Biochemist: Our target is a Mycobacterium arylsulfatase, and the surface in question is a patch of strands and neighbouring loops, covered by an 89-residue minibinder.

The target is MVAEVTVDTTGAEGVLFKQGGAHGGHVLFIADGRLHYVYNFLGERQQLLSSVGPIPLGHHLFGVRYARTGTVPNSHTPLGDLTMYFDHNEVGSLADVTTHPGTFGLAGAGITVGRNGGSAVSSRYKAPFAFTGGSIARVTIDLSGRPYEDVEKELALAFSRD

The starting binder is SEIERLKKEFGLDVEISYDPDNPDIITIKVSEPKKKRPPGVDDEEVIDAMYAIIQQLMAEYGLDMILMDIIAENEERLEMVMKARRKPQ

Co-folded model of the target and the binder:
């Protein structure tokens, strides 16, 4: 997942993208000057990855990659690692994240951009938590399995032509 | 059909295109002309309608998603682009 964002102020905050809600989903949001990603596993477990360091001002790509590593022992529940990026730079990671197989298939409505429509995906904010202090041009969800660097380069070239 | 109902209700355009070098790669683009949205309808409702159309087309053509773009340039237009591959028979 990659969001193309312009940050106008250090006080920028709010939801960039969410899918799902209180009973499971995932969200990318800005709070306290940092980028956060939460995977809410079935409403039972919120798995947080936060950026090491503050969000940059200006026009950027904020990315999160999930790389499947296996399954929970004695289960079919997928395990994987999350990595967070500002443009091409890694700014955080979280190992052994549990996911539900159907979540990334985008089944069930509840996708919103620039706010949390419906119930909050994470208890770390109150919906709608609309994004302020910047703008969102695009959100891209890539399921091809290609490296983040290839996706980031492709999107960087695309927005330089706009 | 449900696709035609959603297109009419939300004023959406649907385009389907094929990769000339790989006929198994299909692109579905759903766009909103700015002047066609019913009064009081927000971006969330339009995104939900766009996604519903894409999901139905993917089911009808037997497609797996490769990449999805949600484009929201300056509130002037809203567009969803799905790049997909035909499922193995």
């Amino acid at each position: 997942m990659v969001a193309e964002v312009t940050v106008d102020t250090t006080g920028a905050e709010g939801v960039l993208f969410k899918q799902g809600g209180a009973h499971g989903g995932h969200v990318l949001f800005i709070a306290d000057g940092r980028l956060h990603y939460v995977y809410n596993f079935l409403g039972e477990r919120q798995q947080l990855l936060s950026s090491v360091g503050p969000i940059p001002l200006g026009h950027h790509l904020f990315g999160v990659r999930y790389a499947r590593t296996g399954t929970v022992p004695n289960s079919h529940t997928p395990l994987g690692d999350l990595t967070m990026y500002f443009d091409h730079n890694e700014v955080g990671s979280l190992a052994d994240v549990t996911t539900h197989p159907g979540t990334f298939g985008l089944a069930g409505a509840g996708i919103t951009v620039g706010r949390n429509g419906g119930s909050a995906v994470s208890s770390r904010y109150k919906a709608p938590f609309a994004f302020t202090g910047g703008s969102i041009a695009r959100v891209t969800i890539d399921l091809s399995g290609r490296p983040y660097e290839d996706v980031e380069k492709e999107l960087a070239l695309a927005f330089s032509r706009d | 059909s449900e696709i035609e109902r959603l297109k009419k209700e939300f004023g959406l355009d649907v385009e389907i295109s094929y990769d000339p070098d790989n006929p198994d790669i299909i692109t579905i683009k759903v766009s909103e002309p700015k002047k066609k949205r019913p009064p009081g309808v927000d971006d969330e409702e339009v995104i939900d309608a766009m996604y519903a159309i894409i999901q139905q087309l993917m089911a009808e053509y037997g497609l797996d998603m490769i990449l999805m773009d949600i484009i929201a340039e300056n509130e002037e237009r809203l567009e969803m682009v799905m790049k997909a591959r035909r499922k193995p028979q």

How do they meet?

Structural biologist: Every structure and binding outcome here comes from computation, not experiment. The binder's third strand and the following loop pair, backbone to backbone, with target residues A137 to S144. Its second helix lies against target L106, I111, T112 and R115. Each design modifies the best so far, which we call the parent sequence.

Biochemist: Would Y51→H in the binder disrupt binding?

Structural biologist: No, predicted binding looks undisturbed. On the second helix, histidine loses tyrosine's hydrogen bond to the target L106 backbone but still rests against L106 and I111. The parent sequence stays.

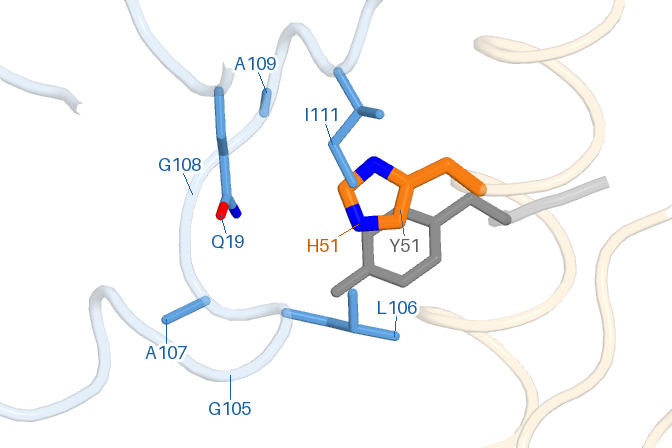
Y51→H near target L106 and I111, with the old side chain gray, the new one orange and target residues blue. In every panel, a dashed line is a polar contact in that particular model; a bond that most other predictions lack is treated as absent in the text.

Biochemist: If D69→T were the only difference, would binding remain the same?

Structural biologist: No, it is predicted to increase. This third-strand position keeps its hydrogen bond to target T140 and now leans on R138. Binder E73 gains a salt bridge to R138, while binder E44 switches its bridge from target R115 to K18. Threonine's preference for strands may help. It joins the parent sequence.

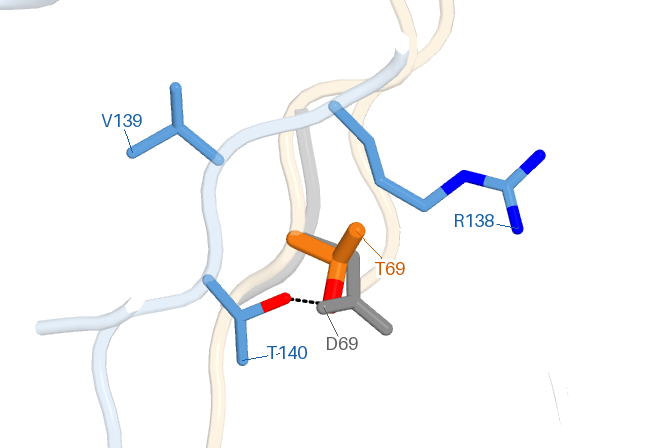
D69→T beside target R138, V139 and T140.

Biochemist: What would you expect from Y51→H on this background?

Structural biologist: Expect roughly unchanged binding. Histidine hydrogen-bonds to the target backbone at L106 and G108 and adds contact with I111, but these bring no clear advantage. Y51 stays.

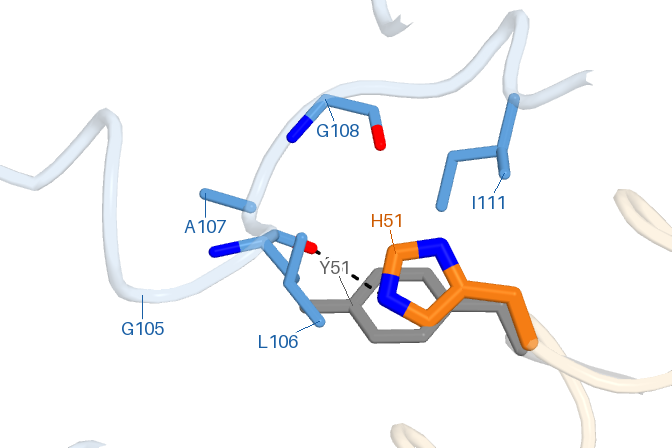
Y51→H near target L106, G108 and I111.

Biochemist: Do D42→E, E44→T and L67→H together raise, lower or preserve binding?

Structural biologist: They lower it, in the prediction. Position 42, in the loop before the second helix, loses its salt bridge to target R115, and position 44 loses its bridge to K18. Histidine retains leucine's contacts with target T140 and D142. The lost charge pairs are plausible causes, though no mutation is isolated.

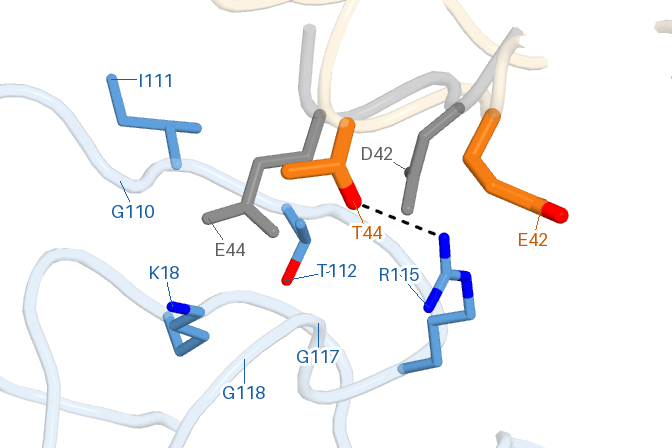
E44→T and D42→E near target K18, T112 and R115.

Biochemist: Briefly: D43→H and binding?

Structural biologist: Impairs it, as modelled. This helix residue trades a salt bridge with target R115 for hydrogen bonds to R115 and the V113 backbone, plus contact with T112. These apparently fail to make up for the charge, so D43 stays.

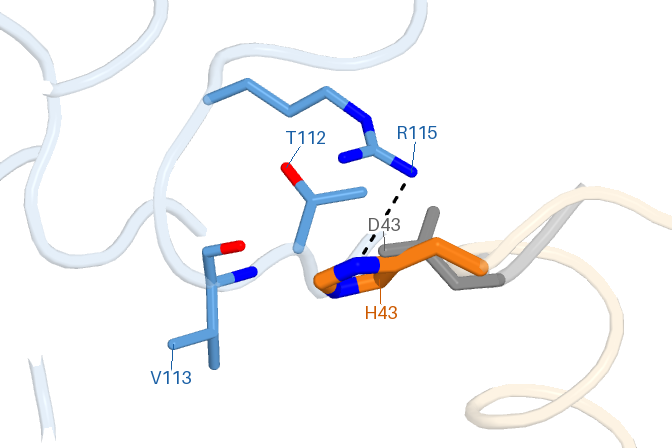
D43→H beside target T112, V113 and R115.

Biochemist: Would D42→R, E44→D and A72→E disrupt binding?

Structural biologist: Yes, predicted binding falls sharply, and the binder shifts. The bridges to target R115 and K18 disappear, perhaps because arginine reverses the charge and aspartate has less reach. In the loop after the third strand, E72 bridges to target R138 but loses alanine's backbone hydrogen bond with A137. None is kept.

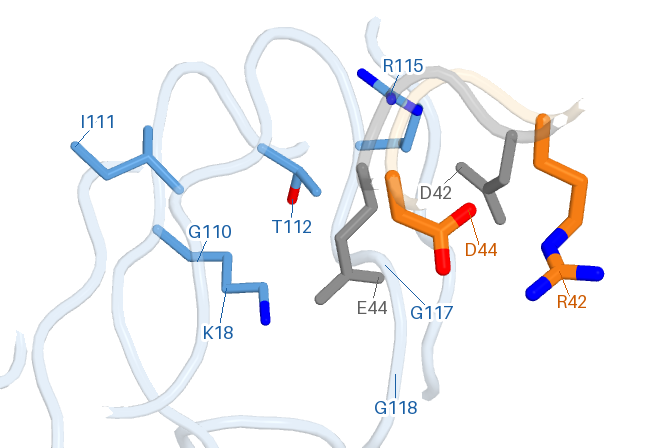
E44→D and D42→R with target K18, T112 and R115.

Biochemist: With E44→Y alone, would binding remain the same?

Structural biologist: No, it is expected to decrease. Tyrosine leaves target K18, G110 and T112 for V113, G114 and R115. Other contacts rearrange: binder D48 gains a bridge to R115, while binder E73 loses its bridge to R138. The ring seems a poor substitute for glutamate, which stays.

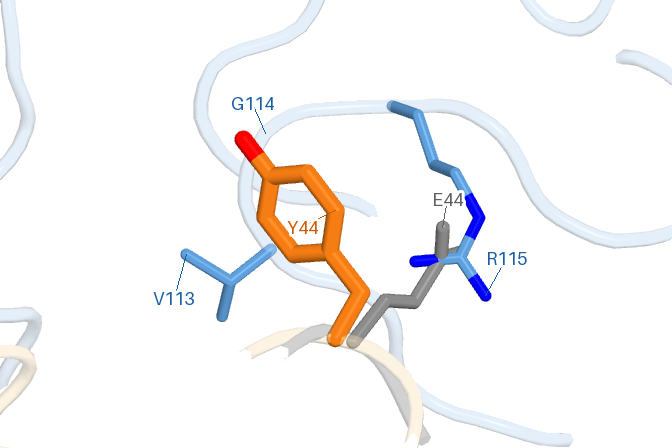
E44→Y near target V113, G114 and R115, with the old binder laid onto the new pose.

Biochemist: What would you expect from E73→L?

Structural biologist: Expect much weaker binding, likely. Glutamate in this loop makes a backbone hydrogen bond with target A137 and a salt bridge with R138, whereas leucine holds no lasting contact. That suggests the site prefers a polar partner for R138.

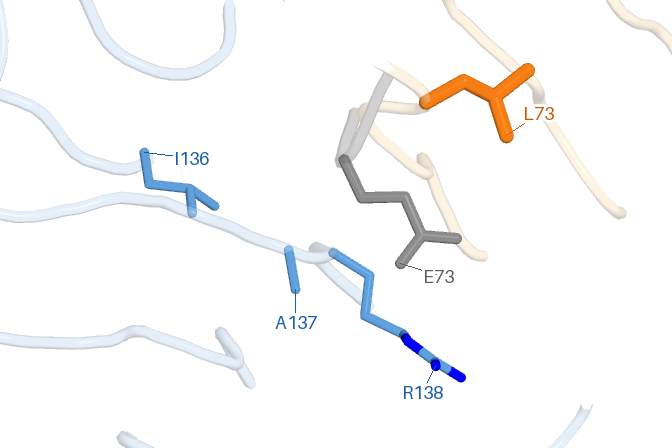
E73→L near target I136, A137 and R138.

Biochemist: Does D42→Q raise, lower or preserve binding?

Structural biologist: It preserves predicted binding. A hydrogen bond replaces the salt bridge to target R115, so a neutral polar contact may suffice here. The parent sequence still carries only D69→T.

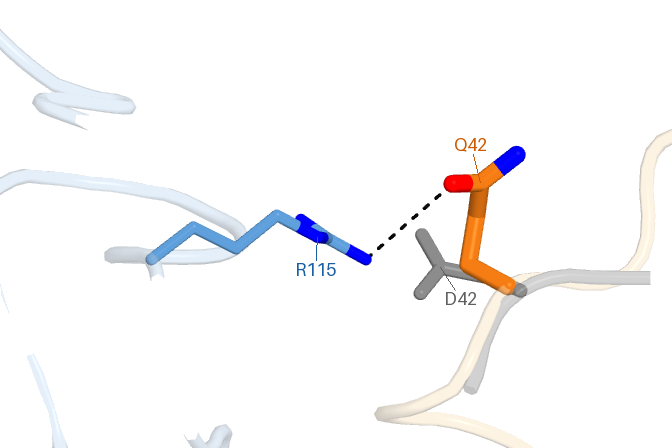
D42→Q beside target R115.

Biochemist: Briefly: L67→R, I71→D and E73→S together?

Structural biologist: They improve modelled binding. On the third strand, R67 keeps contact with target T140 and forms salt bridges to D142 and E154, although the positive R146 is close. D71 adds a bridge to target R138, and S73 hydrogen-bonds to R138 while retaining the backbone bond with A137. Better charge matching probably helps, but the credit belongs to the group. All three enter the parent sequence.

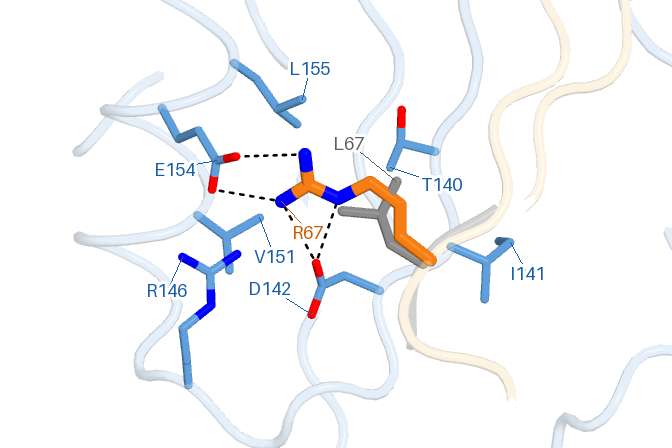
L67→R among target T140, D142, R146 and E154.

Biochemist: Would D42→T, E44→Y and R67→I disrupt binding?

Structural biologist: Yes, it is predicted to weaken. Their salt bridges to target R115, K18, D142 and E154 all vanish. Tyrosine finds a hydrogen bond to the target G114 backbone and isoleucine still touches D142, but that seems insufficient compensation.

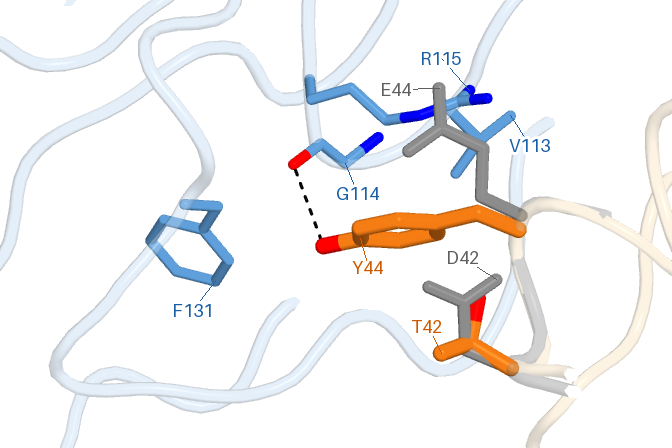
E44→Y and D42→T near target V113, G114 and R115, with the old binder laid onto the new pose.

Biochemist: If D43→N, I70→V and D71→I were the only differences, would binding remain the same?

Structural biologist: No, computed binding decreases. Target R138 loses both its bridge from binder D71 and its hydrogen bond from S73. Binder D43 only grazes target R115 in this parent sequence, and valine retains isoleucine's contacts with target V113 and V139. I suspect the losses at R138, though any of the mutations could contribute.

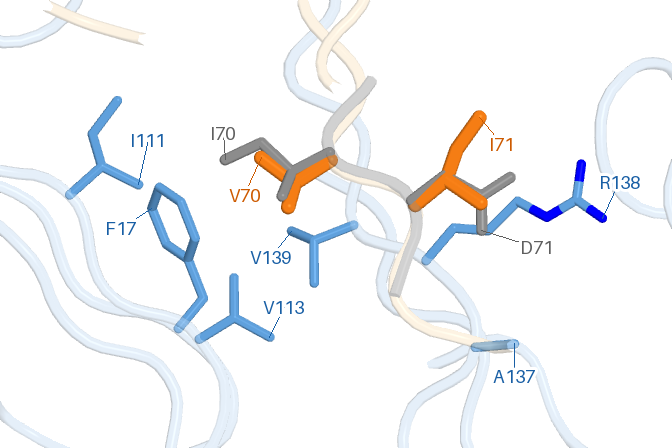
I70→V and D71→I near target V113, R138 and V139.

Biochemist: What would you expect from I54→G?

Structural biologist: Expect stronger binding, probably. Neither residue at this second-helix position has a stable contact with the target. Elsewhere, binder I66 gains a backbone hydrogen bond with target S144, and binder M65 loses contact with I141. The contacts don't really explain the gain, and glycine usually destabilizes helices. Still, G54 joins the parent sequence.

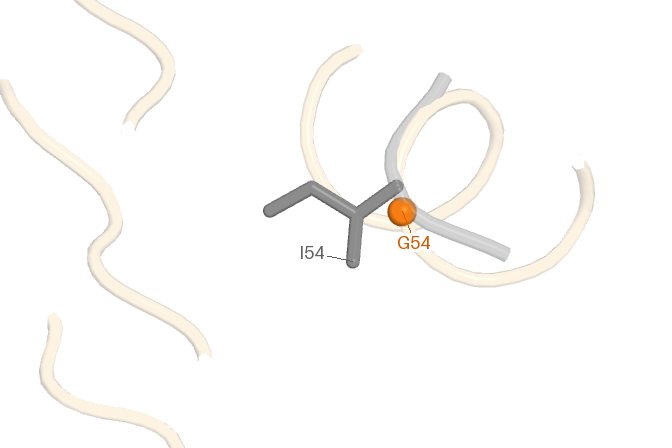
I54→G, with no target residue close enough to draw.

Biochemist: Does E45→T raise, lower or preserve binding?

Structural biologist: Preserves it, by prediction. Although next to E44 on the helix, this position engages the target with neither side chain. E45 stays.

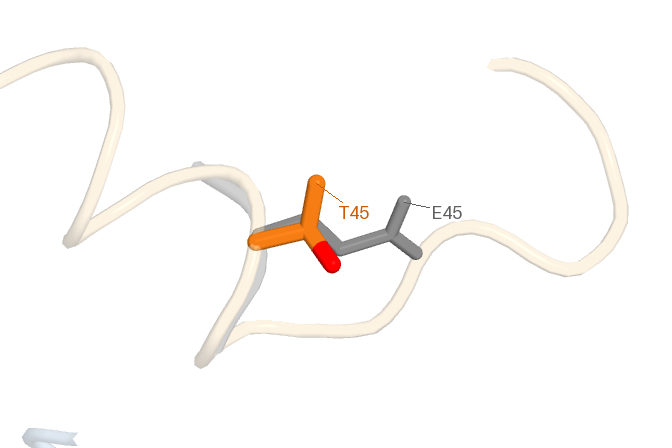
E45→T, with no target residue within drawing range.

Biochemist: Briefly: I26→V, Q55→M and R77→K?

Structural biologist: Essentially no predicted effect. They sit on the second strand, second helix and fourth strand, respectively, without persistent target contacts before or after. The parent sequence is unchanged.

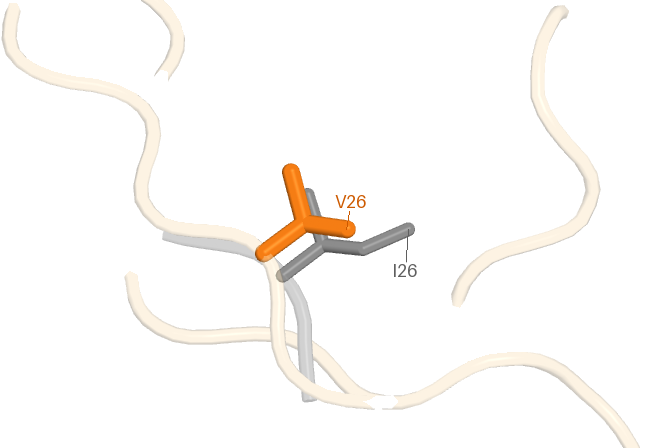
I26→V, with no target residue near enough to show.

Biochemist: Would E44→P, I66→V and I70→L disrupt binding?

Structural biologist: Yes, severely, in the model. Proline gives up the bridge to target K18, and binder D42 loses its bridge to R115. On the third strand, V66 keeps the backbone bond with target L143 but not S144, while L70 retains isoleucine's contacts. The damage may involve both helix and strand.

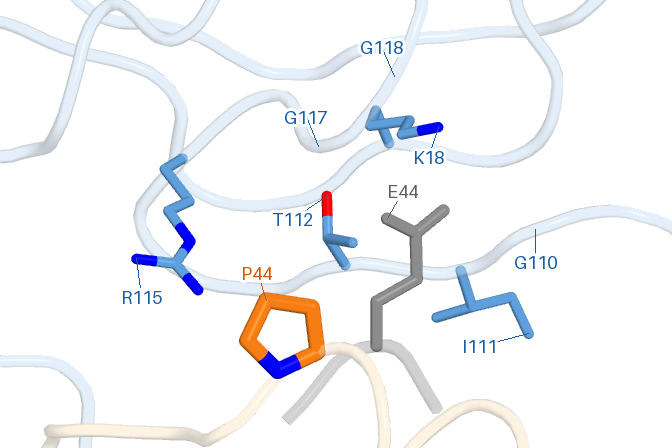
E44→P near target K18, T112 and R115.

Biochemist: With D43→G, M68→P and I70→L, would binding remain the same?

Structural biologist: No, it is predicted to drop steeply, with the binder in a different pose. Position 68's backbone partner moves from target I141 to L143, and position 70's from V139 to I141. Glycine loses only a marginal contact with target R115. Proline lacks a backbone NH and could upset the strand pairing, though it is not tested alone.

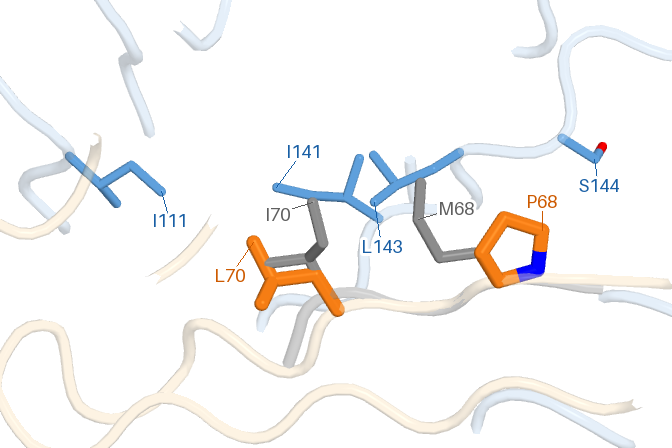
I70→L and M68→P near target I141, L143 and S144, with the old binder laid onto the new pose.

Biochemist: What would you expect from I70→W?

Structural biologist: Expect weaker binding, likely. Tryptophan keeps the contact with target V113 and the backbone bond with V139. However, binder I66 loses its bond to target S144, and binder S73 no longer nestles against A137. The bulky ring may disturb how the strand sits, and I70 stays.

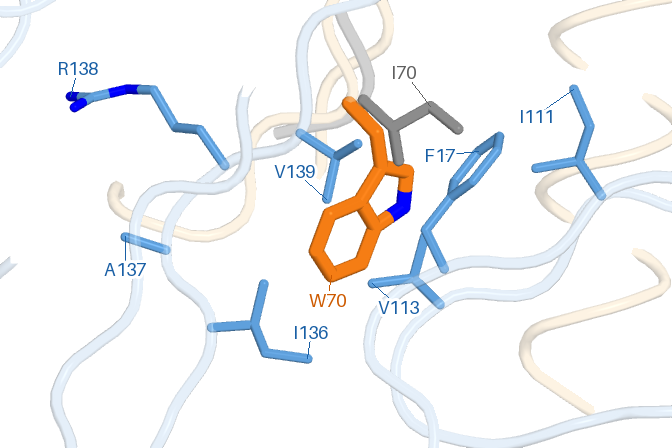
I70→W among target F17, I111, V113 and V139.

Biochemist: Which design is best overall?

Structural biologist: The one carrying I54→G, L67→R, D69→T, I71→D and E73→S. It is predicted to bind far better than the start, with a confidently modelled interface.

Its sequence is SEIERLKKEFGLDVEISYDPDNPDIITIKVSEPKKKRPPGVDDEEVIDAMYAIGQQLMAEYGLDMIRMTIDASNEERLEMVMKARRKPQ

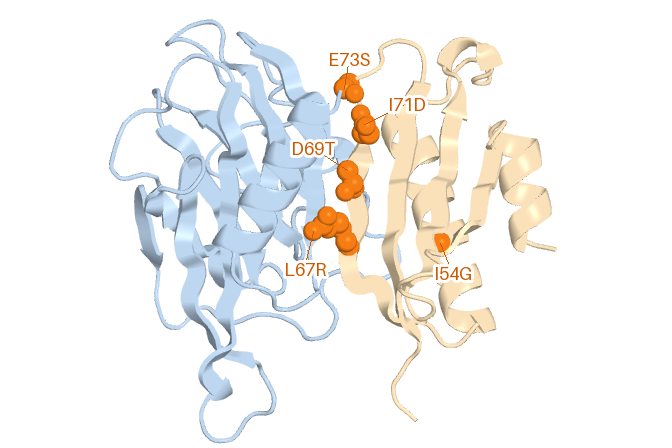
The final complex, with the target pale blue, the binder pale orange and side chains that differ from the start as orange spheres.

Biochemist: So what does this target want from a binder?

Structural biologist: The predictions favor backbone pairing between binder residues 66 to 73 and target A137 to S144, with side chains matched to the charges along it. That means threonine at 69 beside T140 and, as a group, arginine at 67 facing D142 and E154, with aspartate at 71 and serine at 73 facing R138. Isoleucine at 70 suits the contact with V113.

Around the second helix, they favor glutamate at 44 reaching target K18, aspartate or glutamine at 42 engaging R115, and aspartate over histidine at 43. Position 51 accepts tyrosine or histidine, and glycine at 54 helps for unclear reasons. They disfavor tyrosine at 44, tryptophan at 70, leucine at 73, and combinations that strip away salt bridges or put proline into the contacting helix or strand.